A tyrosine on a strand of the target, a bacterial MaoC family dehydratase, lies against three leucines of the starting nanobody.

Target sequence: MKATRIKVFSDEDIRKFAEVSGDTNAIHLDDEYAAKSRFGKRIVHGMLTASVVSAILGIDFPGLGTVYLSQSLQFKAPVFIGDQITAQVELIKYREERRIATFRTTCTNQDGVLVLDGEAVVLVPEG

Starting nanobody: QVQLQESGGGLVQAGGSLRLSCAASGFTFSNWLMGWYRQAPGKEREFVAAIIDGGYPNYADSVKGRFTISRDNAKNTVYLQMNSLKPEDTAVYYCAALYLYGGLRKRYWGQGTQVTVSS

Residues are numbered sequentially along each chain, without an antibody numbering scheme. The tyrosine is target Y94, and the binder leucines are L33 in CDR1 and L98 and L100 in CDR3. All structures and binding outcomes here are computed, and none is measured. Each mutant is built on the best design so far, the current lead, and compared with it.

The first mutant, L100W+R105K, alters CDR3. Binder L100 rests on target Y94, while R105 forms a salt bridge with target E96 and lies against target R99 and E126. The mutant is predicted to perform worse than the starting design, and it has no reliable pose. Tryptophan may be too bulky, or lysine may replace the broad guanidinium group poorly, but the two effects cannot be separated. Neither substitution is kept.

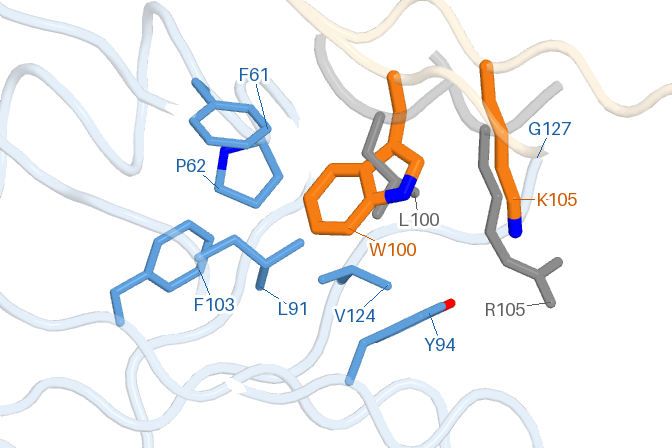
L100W+R105K with target residues including P62, Y94 and V124; old side chains are gray, new ones orange and target residues blue. These views use one predicted model apiece and draw its polar contacts as dashes; the text follows the consensus of the predictions, so the two can differ.

I52T+Y56N changes CDR2, where I52 contacts target M1, L91, I92 and K93, and Y56 only grazes target I92. Engineered into the current lead, the pair tightens predicted binding and is carried forward. T52 retains target L91 and I92, N56 remains marginal, and binder framework residue Y37 gains hydrogen bonds to target E97 and the E96 backbone. The smaller side chains may let the nanobody settle differently, although neither can be credited alone.

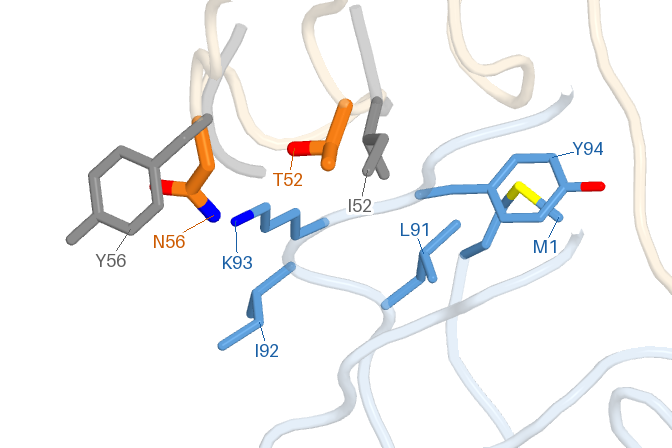
I52T+Y56N with target M1, L91, I92, K93 and Y94.

In D53M+G103L, CDR2 gives up an aspartate that touches target M1 and hydrogen bonds to its backbone, and CDR3 gives up a glycine whose backbone bonds to that of target P62. The computed verdict is greatly reduced binding, so the lead stands. No dependable pose emerges. Loss of the aspartate's hydrogen bond and crowding of the close backbone approach are both plausible causes.

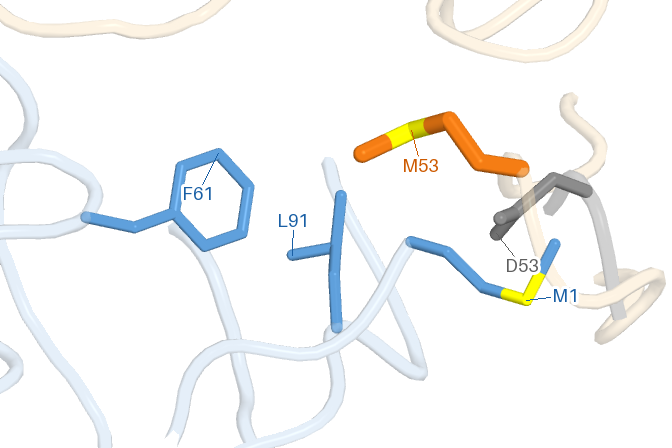
D53M with target M1, F61 and L91.

L33I+R107H replaces the CDR1 leucine on target Y94 and a CDR3 arginine that now rests against target E96. The prediction classifies this mutant as affinity-enhancing, and it becomes the current lead. I33 reaches target M1 and L91 as well as Y94, and H107 hydrogen bonds to target E96. In the binder framework, Y37 trades its earlier bonds for one to the E96 side chain, and F47 also meets that glutamate. Isoleucine's branching may suit the hydrophobic patch, though the rearrangement around E96 could also contribute.

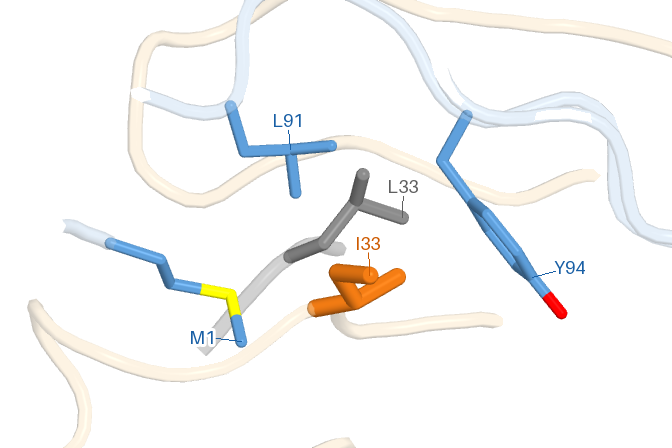
L33I with target M1, L91 and Y94.

L100D puts a carboxylate in place of the CDR3 leucine, which in this lead contacts target P62 and V124. Against the target, the mutant is predicted to perform far worse, and it is dropped. Its placement is uncertain, but the likely cost is that a charged group must shed water to sit against nonpolar side chains.

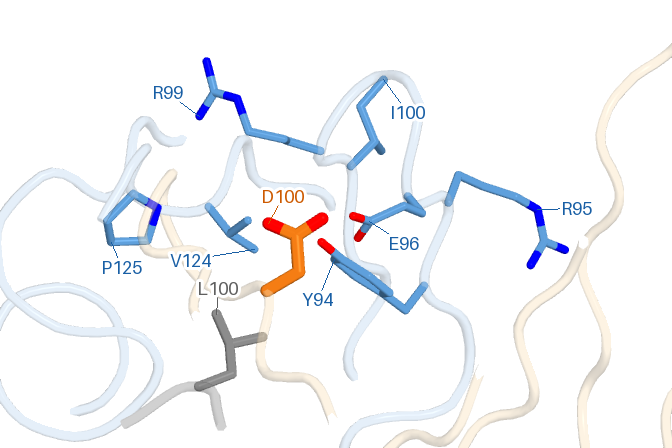
L100D laid onto the current lead's pose, with target residues including Y94, E96, R99 and V124.

G103K+R105Y changes two other CDR3 positions. G103 bonds to the backbone of target P62, while R105 forms the salt bridge to target E96, hydrogen bonds to target Y94 and lies along target R99, P125 and E126. Introduced together, the substitutions sharply loosen modelled binding and are not kept. No pose can be trusted. Tyrosine cannot form the salt bridge, and lysine may not fit where glycine does.

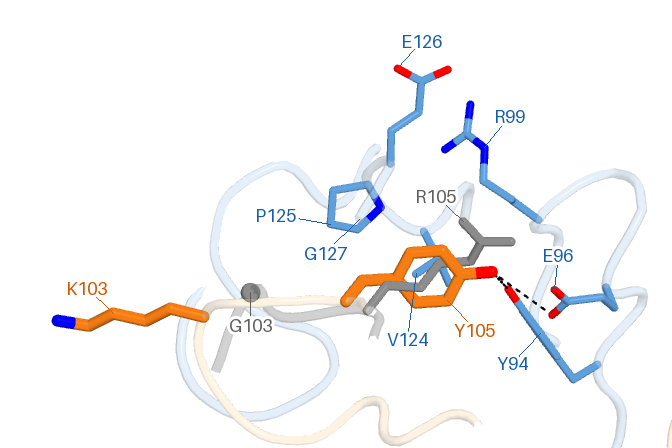
G103K+R105Y with target residues including Y94, E96, R99 and E126.

T52Q+R105Q places glutamine at a CDR2 position touching target K93 and at the CDR3 arginine paired with target E96. The predicted verdict is much weaker binding, and the lead is unchanged. The mutant finds no well-defined position on the target. Removing the positive charge should ease any repulsion from nearby target R99, but it also forfeits the salt bridge, and the longer side chain at binder position 52 may add its own penalty.

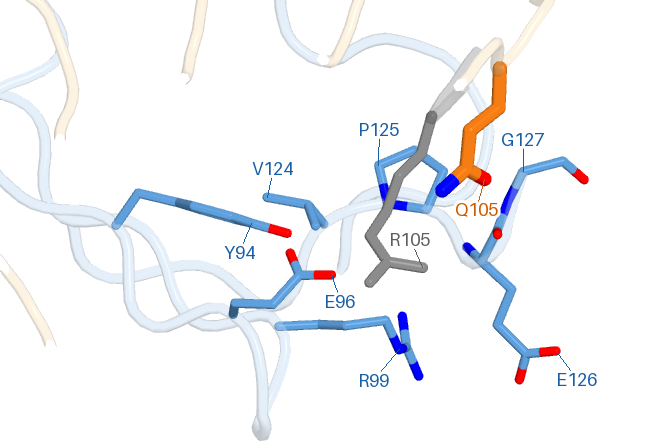
R105Q laid onto the current lead's pose, with target residues including Y94, E96, R99 and P125.

N58D+R105Q combines the same arginine substitution with a change at CDR2 N58, which contacts target R95 and hydrogen bonds to the backbone of target Y94 and E96. The mutant is computed to be strongly affinity-reducing and is set aside, again without a reliable pose. The recurrence of R105Q casts suspicion on the loss of arginine, although an aspartate near target E96 could also be unfavorable.

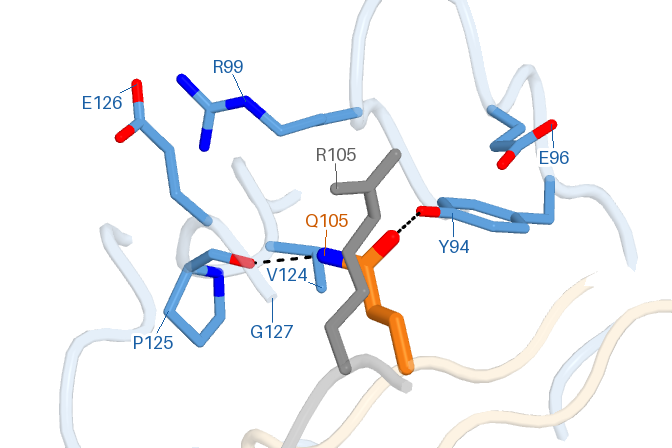
R105Q with target Y94, E96, R99 and the V124 to G127 segment.

N56Q+G103T lengthens a CDR2 asparagine that now touches target K93 and hydrogen bonds to target R95, and it replaces the glycine bonded to target P62. For this pair, predicted binding gets much worse, and neither substitution is retained. The bound arrangement is unresolved. Leucine, lysine and threonine at binder position 103 all accompany large losses, which suggests a need for glycine, but each comes with a second substitution.

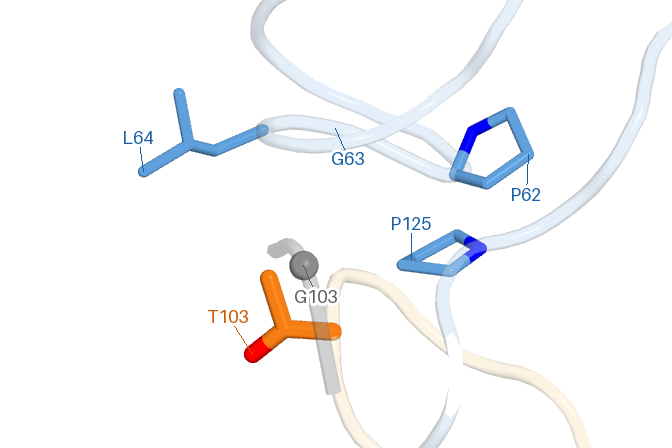
G103T with target P62, G63, L64 and P125.

P57L replaces a CDR2 proline that only brushes target R95. The mutant is predicted to perform on par with the current lead, which stays in place. Leucine makes equally little contact, and binder T52 loses its contact with target K93. Position 57 seems too peripheral for the added hydrophobic surface to find a partner.

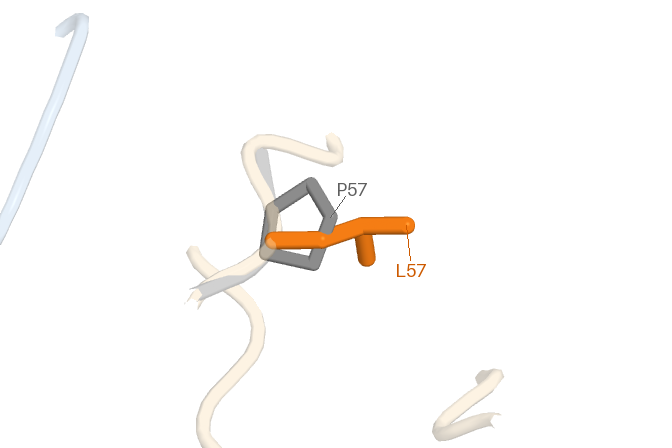
P57L, with no target residue close enough to be drawn.

N31M+N58W changes a CDR1 asparagine at the fringe of target M1 and the CDR2 asparagine bonded to the backbone of target Y94 and E96. Built into the current lead, the pair greatly weakens predicted binding and is discarded. No credible pose is available to show why. An indole may be too large so close to the target backbone, though an effect of the methionine cannot be excluded.

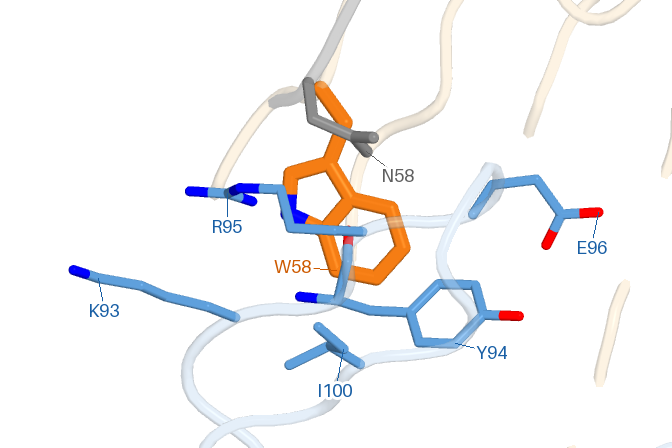
N58W laid onto the current lead's pose, with target K93, Y94, R95, E96 and I100.

L100G removes the CDR3 side chain that lies against target P62 and V124. The modelled verdict is a large loss of binding, with no settled pose, so leucine stays. Glycine probably leaves a gap and makes the loop more flexible. Together with L100D and the mutant containing L100W, this suggests that the position needs a hydrophobic side chain of moderate size.

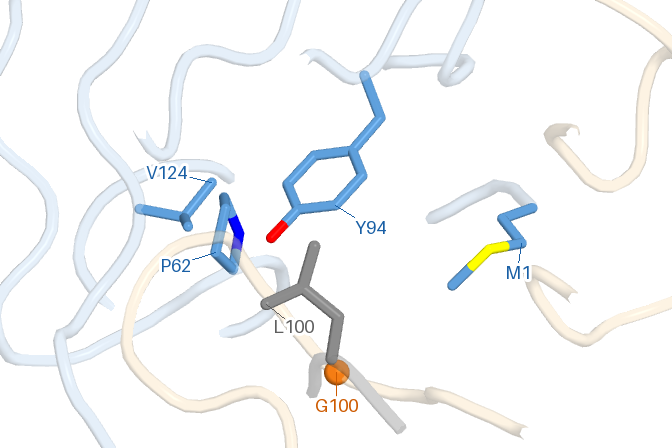
L100G laid onto the current lead's pose, with target M1, P62, Y94 and V124.

N58G removes the CDR2 amide that bonds to the backbone of target Y94 and E96 and rests on target R95. It is classed as affinity-neutral in the prediction and is not adopted. G58 has no persistent contact, while binder R105 gains a hydrogen bond to the backbone of target E126. The asparagine's bonds thus appear dispensable or readily offset. The earlier losses with N58D and N58W more likely reflect the incoming side chains or the accompanying substitutions.

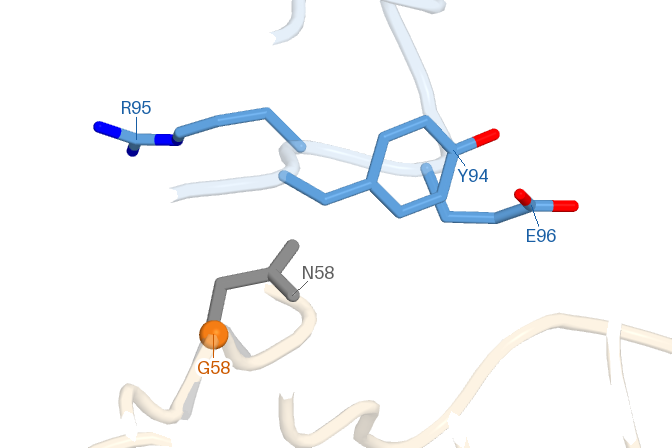
N58G with target Y94, R95 and E96.

W32Y exchanges one aromatic residue for another in CDR1, where tryptophan makes only glancing contact with target M1. Here predicted binding gets better, and the mutant becomes the current lead. Y32 is just as marginal to the interface, and binder L100 loses its contact with target P62. The contacts do not explain the gain.

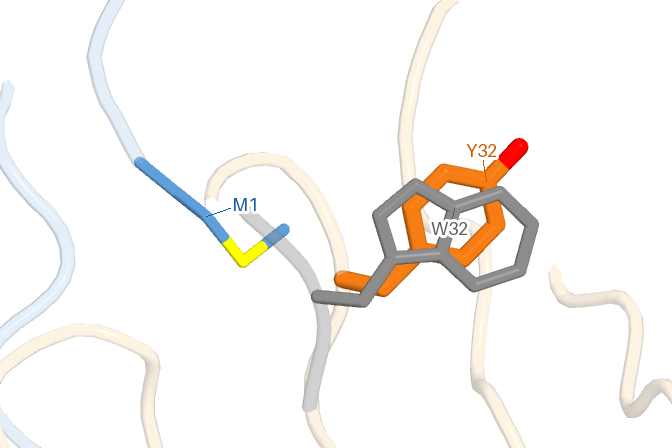
W32Y with target M1.

I33L restores the original CDR1 leucine where isoleucine spans target M1, L91 and Y94. Against the target, this mutant is predicted to perform far worse than the current lead, so isoleucine is retained. Leucine reaches only Y94. In CDR2, T52 shifts from target K93 to I92, N56 loses target K93, and N58 loses target R95. Because the two side chains are isomers, this single substitution points to shape: branching near the backbone appears to fit the patch and help seat CDR2.

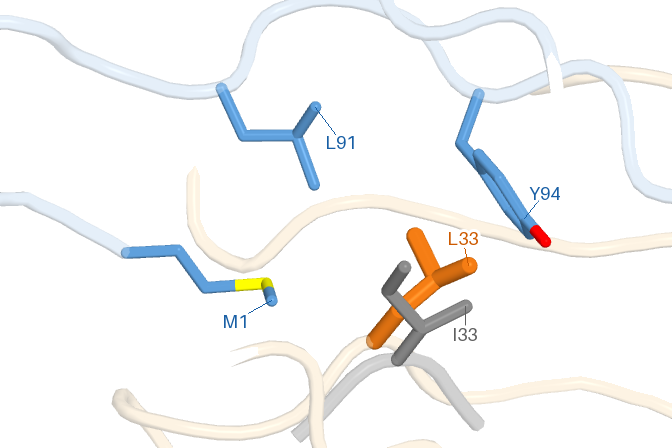
I33L with target M1, L91 and Y94.

Y101F removes the hydroxyl from a CDR3 tyrosine that lies against target M1 and F61 and hydrogen bonds to the backbone of target K2. Engineered into the current lead, the substitution preserves predicted binding, and the lead is unchanged. F101 keeps both ring contacts without the hydrogen bond, and binder N58 loses its contact with target R95. The ring appears to supply most of what this position contributes.

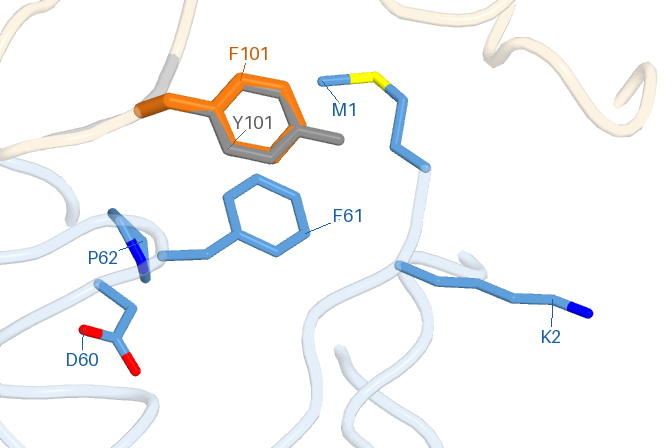
Y101F with target M1, K2, D60, F61 and P62.

N31D+G102D introduces two aspartates. N31 in CDR1 scarcely reaches target M1, whereas G102 in CDR3 forms backbone-to-backbone hydrogen bonds with target D60 and P62. The computed verdict is greatly reduced binding, and the pair is rejected. No reliable pose is obtained. An aspartate at binder position 102 could disturb the backbone pairing and repel target D60, but its effect is not separated from that of N31D.

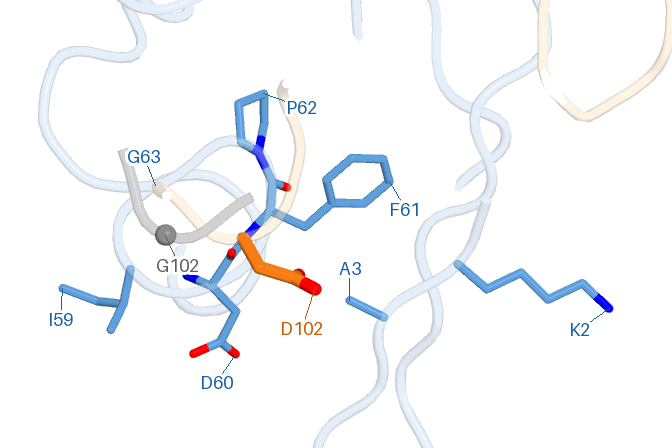
G102D laid onto the current lead's pose, with target residues including K2, I59, D60, F61 and P62.

The best design overall carries W32Y+L33I+I52T+Y56N+R107H. It is predicted to bind far better than the starting nanobody, and its interface is modelled with moderate confidence.

Final sequence: QVQLQESGGGLVQAGGSLRLSCAASGFTFSNYIMGWYRQAPGKEREFVAAITDGGNPNYADSVKGRFTISRDNAKNTVYLQMNSLKPEDTAVYYCAALYLYGGLRKHYWGQGTQVTVSS

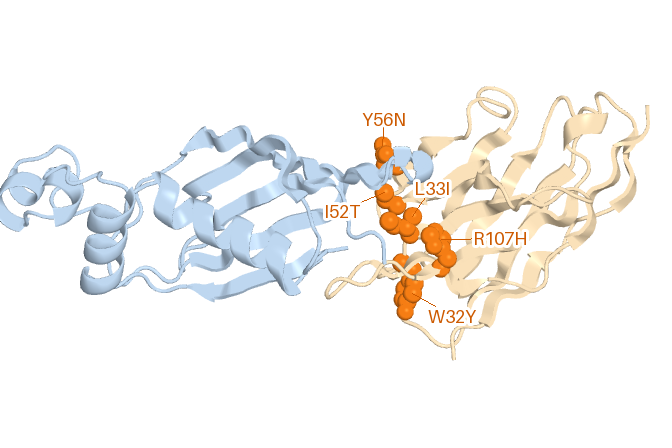
The whole final complex, with the target in pale blue, the binder in pale orange and the side chains that differ from the start as orange spheres.

For this target, the predictions favor closely fitted hydrophobic side chains around target Y94. The clearest evidence supports isoleucine at binder position 33, spanning target M1, L91 and Y94, and leucine at position 100, against target Y94 and V124. Binder L98 also contacts the tyrosine but is untested. At binder position 101, either tyrosine or phenylalanine covers target M1 and F61.

The predictions also favor glycines at binder positions 102 and 103, which pair with the target backbone at D60 and P62, and arginine at 105 for the salt bridge to target E96. Binder H107, Y37 and F47 surround the same glutamate, while the compact polar residues T52, D53 and N56 meet target M1, L91 and K93. These preferences are less certain because they rest on paired substitutions or on contacts alone. Tyrosine is preferred to tryptophan at binder position 32 for no evident structural reason, and positions 57 and 58 tolerate leucine and glycine, respectively.

The binder changes most clearly disfavored are leucine at 33 and aspartate or glycine at 100. On the weaker evidence of double mutants, the predictions also argue against adding side chains at 102 or 103, replacing R105, and placing tryptophan at 58 or 100.